Researcher: The target is a carrier domain-containing protein from Micromonosporaceae, and this sequence may be one domain of it: MSIEVSHVLQVVLDAWERTLGIEGIHRDDNFFELGGDSITAIRMVPLISDATGADLGPMAVFDYPTPQGMAEGVVSLLESE
The binder is an antibody Fv, with this starting VH and VL: VH: EVQLVESGGGLVQPGGSLRLSCAASGFLFSGDSIHWVRQAPGKGLEWVASISGSGSSTSYADSVKGRFTISADTSKNTAYLQMNSLRAEDTAVYYCARLALTGIGGTAQLNFYWGQGTLVTVSS VL: DIQMTQSPSSLSASVGDRVTITCRASQSISEELAWYQQKPGKAPKLLIYSASSLQSGVPSRFSGSRSGTDFTLTISSLQPEDFATYYCQQLYEDPLTFGQGTKVEIK

Predicted structure:
């Protein structure tokens, strides 16, 4: 059973919107340009890890600063397990 | 290494205005934010305001909302606190602080790095 | 807003005493709590980050712990340089609120 990036992308977008308190985040928006910081980055990661089962570290948003990039990273982690 | 230097404090009358500066030396990363914390004489620490590294997100304590404005000039590595409609209870040492997340040694560390403080006195 | 209730507001102790200071958060803040030491005329100095992690350069007599929303700073054997005021701060969400402080005085 393959993991759909588009499904994971929706999980990521929802987590970002909840954490940043904004709606309508685009898949290529930059977390820090949207007003994210180190506090919101730390709070956001568990939301995605809990929802997907991926083991994201607290520094994940620095590696994947867009929702699309993060979704692709999550899929990559899950497929390597 | 990043150091913070506050300036702009002084004596001001009630109802007056003052602008504080927080100049950062060294490099500020994308996830860094700048915060203002104040301490009235003989009292505890009170968080006042924050601005994200991009300048696009700000937050204020209820005690200053509508009177104080935090801003940043990223080209100068400097944050500002514009204080309007000053009151006697705004008298305090004002600290700026950098909030940063580092991954040195493979573990995340979220820390507040303080400047030296600048005194604001609001008195007739 | 998250309230941080720190106790006691002051205490008197002798060199060599074990000192315990507590902060209670009004809601869950995970491990996002820092402890600071402040001496007169100085900015606060970080002692403990992430509830229990000792900051580099801080003596090992300082320790932090968490039980739910209750956080504790312990000084295992008080030294003359430890007479100061101590604050907790939550780093979970803005406003990044502080406890009211605990003044540790010489008995």
Where on the target does it sit?

Modeller: On a mostly greasy patch. Target helices supply Phe32, Glu33, Leu34, Ser38, Ile39, Ile42, Arg43 and Phe62, and target loops supply Gly35, Gly36, Asp37, Pro58 and Met59. VH does most of the work, with VL covering the Ile39 to Arg43 side. Binder numbering simply runs along each chain. Every structure and every verdict on binding here is computed; none comes from an experiment.

Researcher: The first step combines VH Gly31Leu + Ser52Ile + Ser54Asn + Gly103Asn. In the baseline, what do those residues touch?

Modeller: The backbone of VH Gly31 hydrogen-bonds with target Ser38. VH Ser52 rests on target Gly35, the VH Ser54 side chain hydrogen-bonds to the backbone of target Phe32, and VH Gly103 only grazes target Met59. The combination scores far below the baseline in the predictions, so the starting design stays. The model finds no reliable placement for the variant, so there are no new contacts to read. Four larger side chains arriving together may crowd the interface, but the step can't say which one matters.

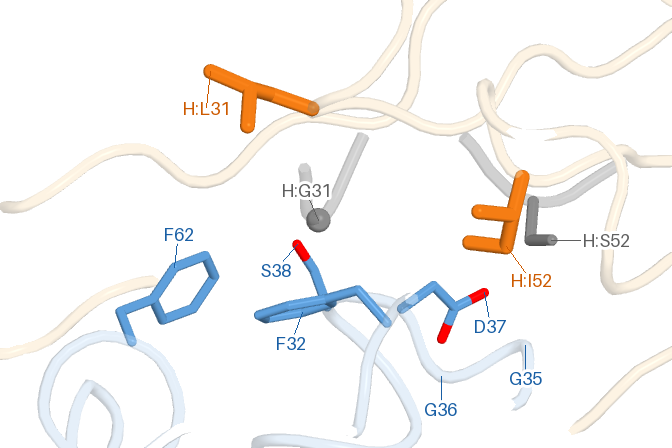
VH Gly31Leu and Ser52Ile, laid onto the earlier design's pose, with the old side chains in gray, the new ones in orange and target residues including Phe32, Gly35 and Ser38 in blue. Throughout, dashed lines are the polar contacts of just the one model drawn; only those that persist from model to model count as bonds in the text.

Researcher: Next, VH Ser30Gly + Ser57Gly + Leu99Phe + Leu101Ala. What is at stake?

Modeller: VH Ser30 sits against target Phe32, VH Ser57 against target Gly35, and VH Leu99 against target Ile39. VH Leu101 is the busiest: its side chain lies among target Ser38, Ile42, Met59 and Phe62, while its backbone hydrogen-bonds to Ser38. The set underperforms in silico, and the baseline is unchanged. Again the pose is too uncertain to interpret. Cutting VH Leu101 down to alanine removes much of a greasy side chain from a greasy pocket, a plausible cause, though the other three substitutions could share the blame.

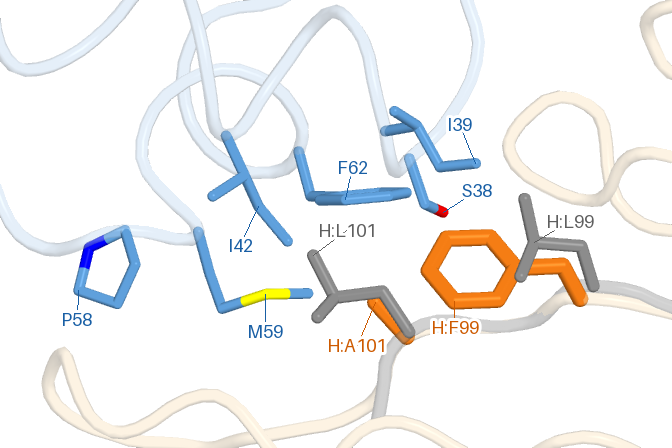
VH Leu101Ala and Leu99Phe, near target Ile39, Ile42, Met59 and Phe62.

Researcher: What about VH Ser52Asn + Ala108Leu + Leu110Tyr with VL Glu32Phe?

Modeller: VH Ser52 again lies on target Gly35. VH Ala108 touches target Pro58, VH Leu110 packs against target Ile42, and VL Glu32 scarcely reaches that same isoleucine. The predicted effect is strongly negative, and the starting design remains the baseline. With no trustworthy pose, the contacts don't explain the loss. Nor can it be assigned to any one of the four.

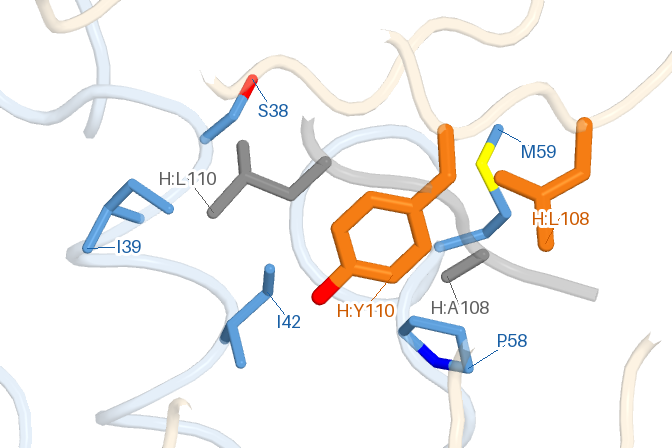
VH Leu110Tyr and Ala108Leu, near target Ile39, Ile42, Pro58 and Met59.

Researcher: Now a single substitution, VH Ser30Ile, where the serine leans on target Phe32. Does a greasy side chain change anything?

Modeller: Hardly: it scores level with the baseline, which is kept. VH Ile30 still covers target Phe32 and also reaches target Phe62, while VH Leu110 picks up target Ser38. The extra greasy contact seems to add little at this position.

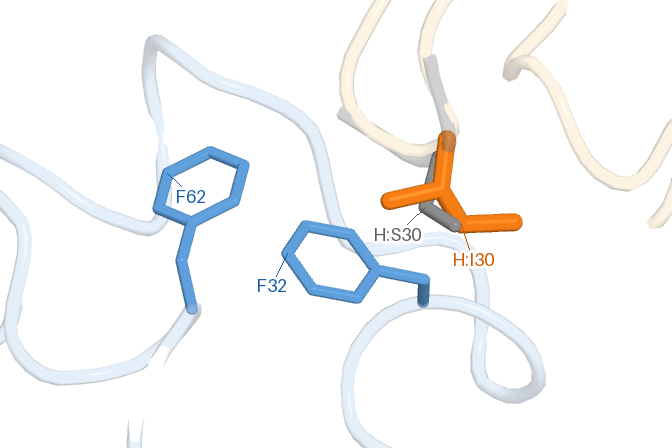
VH Ser30Ile beside target Phe32 and Phe62.

Researcher: VH Leu99Asn, then. The leucine packs against target Ile39.

Modeller: This substitution is expected to hurt badly, and the baseline stays put. The predicted complex loses its definition, so no new contacts can be listed. Since nothing else changes, the loss belongs to this position. The likely reason is polarity: asparagine is a poor partner for isoleucine.

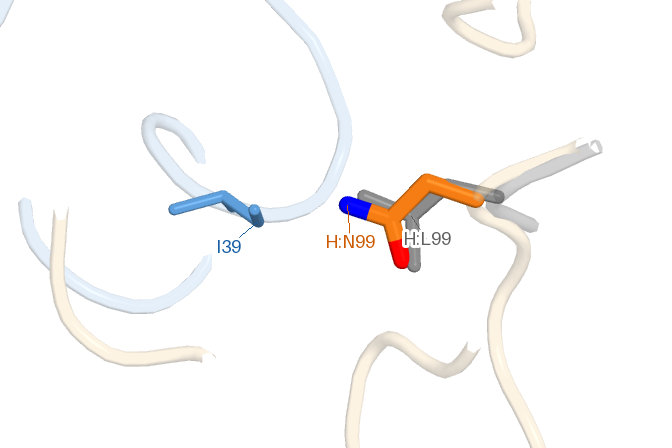
VH Leu99Asn, laid onto the earlier design's pose, near target Ile39.

Researcher: VH Ser56Arg next. The serine side chain hydrogen-bonds to the backbone of target Glu33 and Gly35. What does arginine do there?

Modeller: It outperforms the baseline in silico and is carried forward, so VH Arg56 is now part of the baseline. The side chain keeps the hydrogen bond to the Glu33 backbone but gives up the one to Gly35. The gain may come from placing a positive charge near the acidic Glu33, although no salt bridge is modelled.

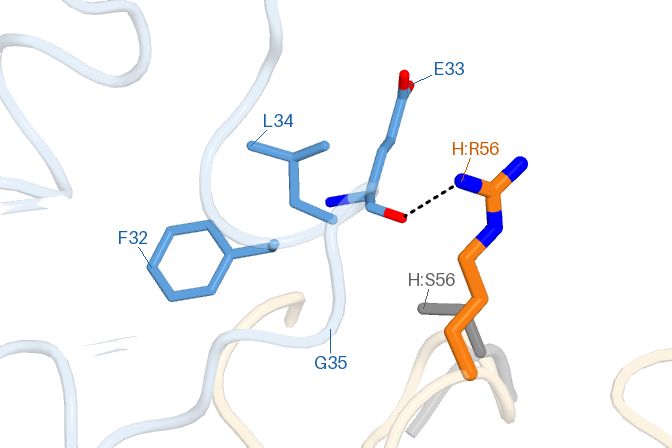
VH Ser56Arg, near target Phe32, Glu33, Leu34 and Gly35.

Researcher: Two positions along, VH Ser54Arg replaces a serine whose side chain hydrogen-bonds to the backbone of target Phe32. Does arginine work here too?

Modeller: The predicted effect is negative, and the design with VH Arg56 is retained. The new arginine does form a salt bridge with target Glu33 and packs against both Phe32 and Glu33, but the serine's hydrogen bond is gone. The contacts alone don't account for the drop; a second positive charge close to VH Arg56 may be part of it.

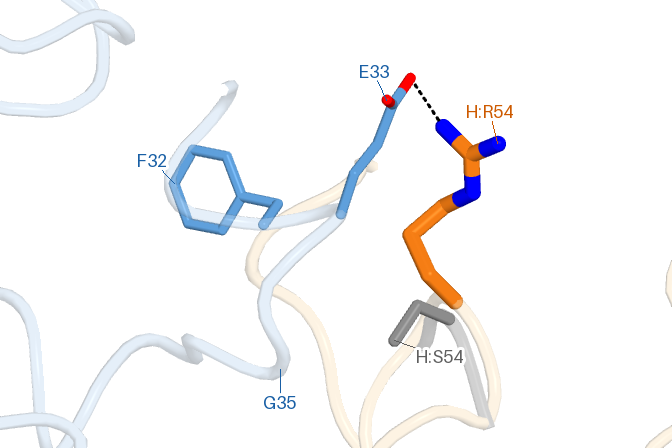
VH Ser54Arg, near target Phe32, Glu33 and Gly35.

Researcher: VH Ile104Val looks minor. Does the isoleucine touch the target at all?

Modeller: Not steadily, and neither does the valine. The two versions are predicted to be about equal, and the baseline doesn't move. A small trim between similar greasy side chains, away from the target, would be expected to matter little.

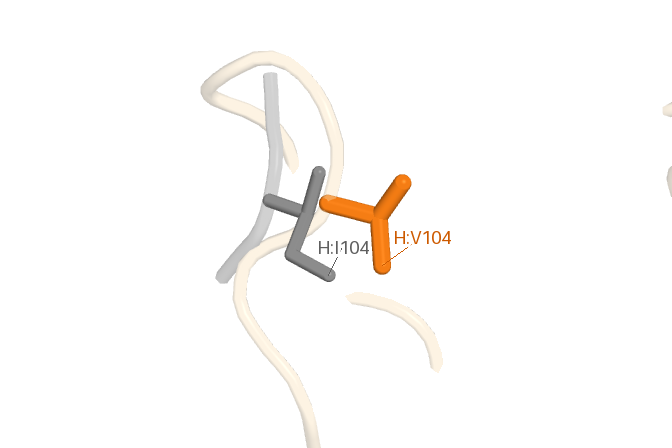
VH Ile104Val, with no target residue close enough to be drawn.

Researcher: Over to VL, with Glu32Tyr. The glutamate only brushes target Ile42.

Modeller: This one scores far above the baseline and replaces it, so VL Tyr32 joins VH Arg56. The tyrosine packs properly against target Ile42, and VH Leu101 also gains contact with target Pro58. Swapping an acidic side chain for an aromatic one probably suits a greasy neighbor much better.

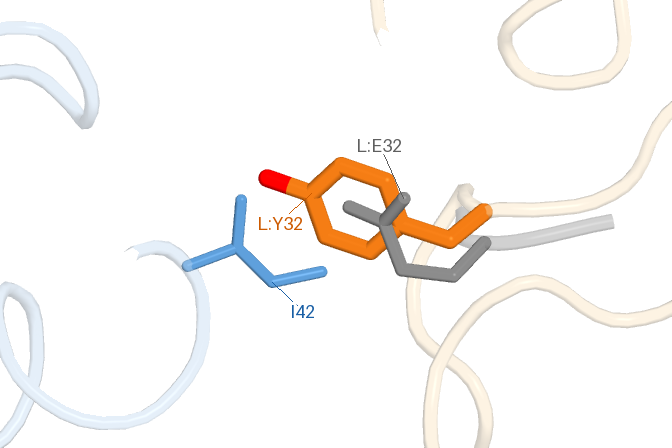
VL Glu32Tyr beside target Ile42.

Researcher: Return to VH position 31, this time with Gly31Asn alone. The glycine's backbone still hydrogen-bonds with target Ser38?

Modeller: It does in the baseline. With asparagine, the design scores below that baseline, which is kept. Those backbone hydrogen bonds disappear, and VH Asn31 merely skims target Phe32. Nearby, VH Ser30 loses its contact with Phe32, and VH Ser54 trades its hydrogen bond to the Phe32 backbone for packing on target Glu33. Losing the link to Ser38 is the likeliest cause.

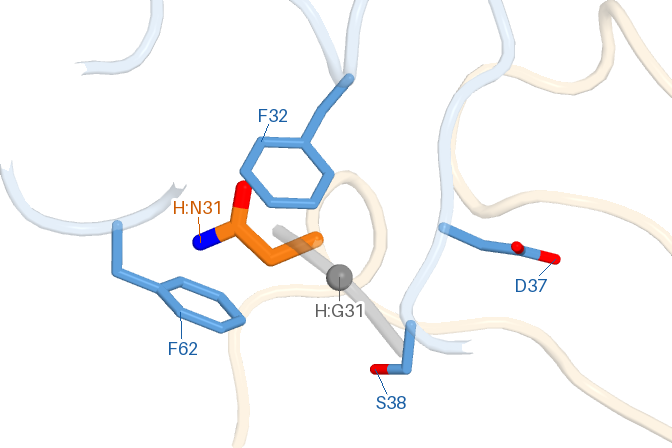
VH Gly31Asn, near target Phe32, Asp37, Ser38 and Phe62.

Researcher: VH Ser57Tyr puts a large aromatic where a serine rests on target Gly35. Is there room?

Modeller: On paper the tyrosine finds contacts: its side chain hydrogen-bonds to the backbone of target Leu34 and packs on Leu34 and Gly35. Even so, the substitution is expected to hurt severely, and the baseline holds. More contact doesn't mean a better prediction here. The sheer size of the tyrosine may be the problem, but the listed contacts don't show it.

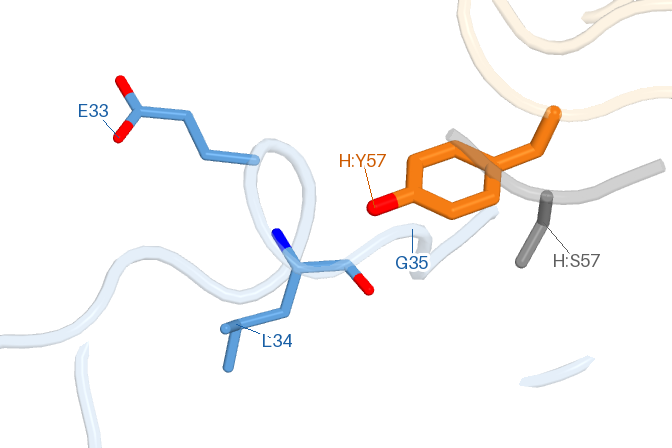
VH Ser57Tyr, near target Glu33, Leu34 and Gly35.

Researcher: VH Gly103Glu, by itself. The glycine just grazes target Met59.

Modeller: There is no real change in the prediction, and the baseline carries on. VH Glu103 does pack against target Met59, but an acidic side chain probably gains little from a nonpolar partner.

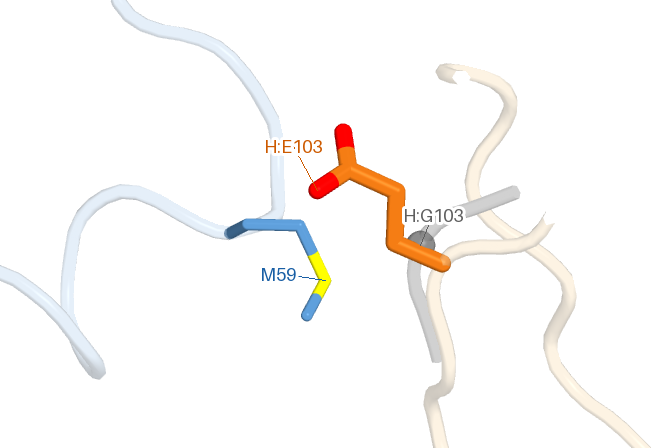
VH Gly103Glu beside target Met59.

Researcher: VH position 31 once more, as Gly31Ser. Does a smaller polar residue keep the hydrogen bonds to target Ser38?

Modeller: Yes, and it scores on a par with the baseline, which therefore remains. VH Ser31 keeps the backbone bonds to Ser38 and adds packing on target Phe32 and Phe62. In exchange, VH Ser30 lets go of Phe32 and VH Leu101 lets go of target Pro58. These gains and losses may roughly cancel.

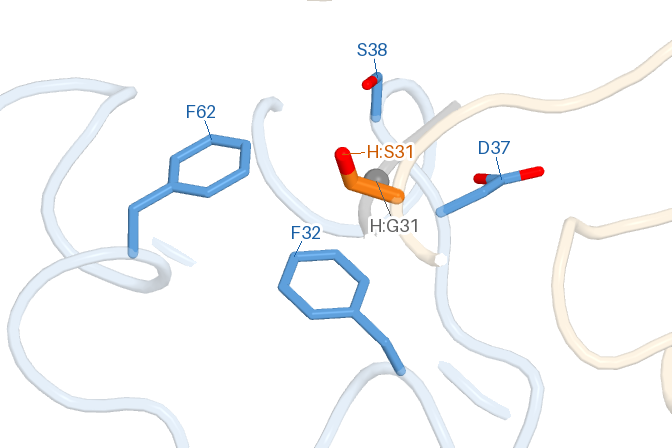
VH Gly31Ser, near target Phe32, Asp37, Ser38 and Phe62.

Researcher: Another combination: VH Ser30Gly + Ser33Asn + Gly103Ala with VL Tyr92Asp. What do the originals hold?

Modeller: VH Ser30 holds target Phe32, VH Ser33 sits against target Asp37, VH Gly103 is marginal at target Met59, and VL Tyr92 packs on target Arg43. Together the substitutions score far below the baseline, which survives intact. The model can't place this variant with confidence, so the contacts are silent on why, and the four effects can't be separated.

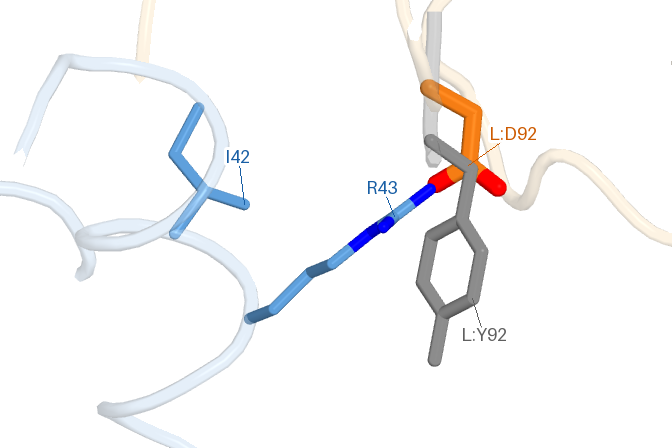
VL Tyr92Asp, near target Ile42 and Arg43.

Researcher: And VH Gly31Ala + Leu101Met with VL Tyr32Trp + Asp94Tyr?

Modeller: In the baseline, the backbones of VH Gly31 and VH Leu101 both hydrogen-bond to target Ser38. The VH Leu101 side chain also packs on target Ile42, Pro58, Met59 and Phe62. VL Tyr32 covers Ile42, and VL Asp94 has no steady contact. The combination is expected to help, and it becomes the baseline.

VH Ala31 keeps a backbone bond to Ser38 and packs on target Phe32 and Phe62, though VH Ser30 loses Phe32. VH Met101 keeps the greasy contacts but not its bond to Ser38. VL Trp32 extends to Pro58, while VL Tyr94 hydrogen-bonds to target Asp37 and packs on Asp37 and Ile39. VL Glu93 now reaches target Arg43. The added aromatic surface may explain the gain, but no single substitution can claim it.

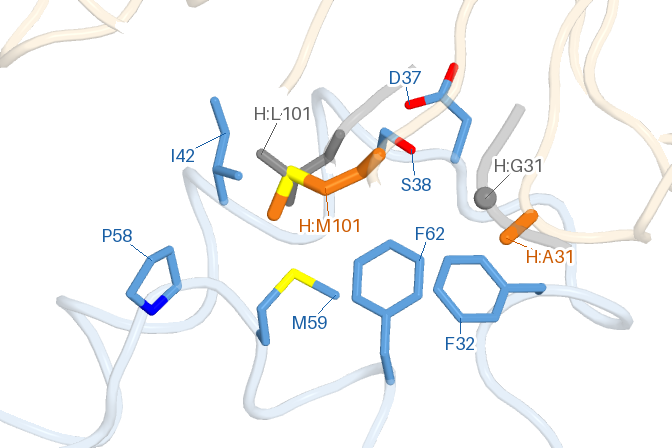
VH Leu101Met and Gly31Ala, near target Phe32, Ser38, Ile42, Pro58, Met59 and Phe62.

Researcher: So which design stands at the end?

Modeller: The last one, carrying VH Gly31Ala + Ser56Arg + Leu101Met and VL Glu32Trp + Asp94Tyr. It is predicted to be far better than the start, with a confidently modelled interface: VH: EVQLVESGGGLVQPGGSLRLSCAASGFLFSADSIHWVRQAPGKGLEWVASISGSGRSTSYADSVKGRFTISADTSKNTAYLQMNSLRAEDTAVYYCARLAMTGIGGTAQLNFYWGQGTLVTVSS VL: DIQMTQSPSSLSASVGDRVTITCRASQSISEWLAWYQQKPGKAPKLLIYSASSLQSGVPSRFSGSRSGTDFTLTISSLQPEDFATYYCQQLYEYPLTFGQGTKVEIK

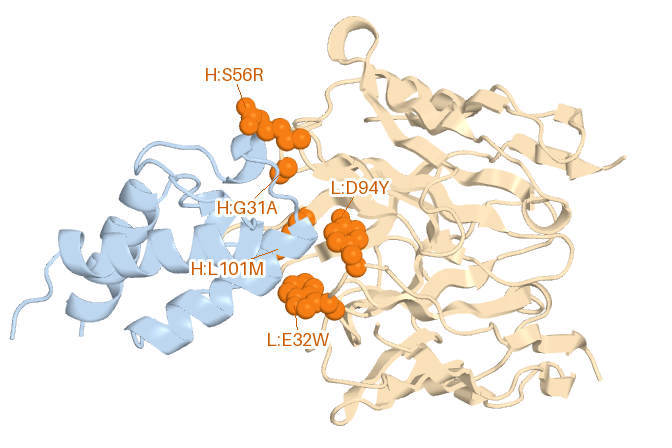
The whole final complex, with the target in pale blue, the binder in pale orange and the side chains that differ from the start as orange spheres.

Researcher: What does this target want from a binder?

Modeller: The predictions favor greasy side chains at the center. VH 99 should stay leucine against target Ile39, since asparagine alone is costly. VH 101 suits leucine or methionine, facing target Ile42, Met59 and Phe62; alanine appears only in a losing combination.

On VL, position 32 favors an aromatic over glutamate. Tyrosine earns that on its own, tryptophan appears within a winning set, and phenylalanine within a losing one. Tyrosine at VL 94 looks promising beside target Asp37 and Ile39, but is untested alone.

VH 31 wants a small residue that preserves backbone bonding to target Ser38: glycine and serine score alike, alanine sits in the winning set, and asparagine alone hurts. Near target Glu33, arginine helps at VH 56 but not at VH 54, so charge has to be placed, not scattered. Keep serine at VH 57, where tyrosine is predicted to be very costly despite its extra contacts.

VH 30, 103 and 104 each tolerate a single substitution without clear gain, so they are poor places to look for improvement. Changes at VH 52, 108 and 110 and at VL 92 appear only in losing combinations, which is reason for caution, not a verdict on any of them.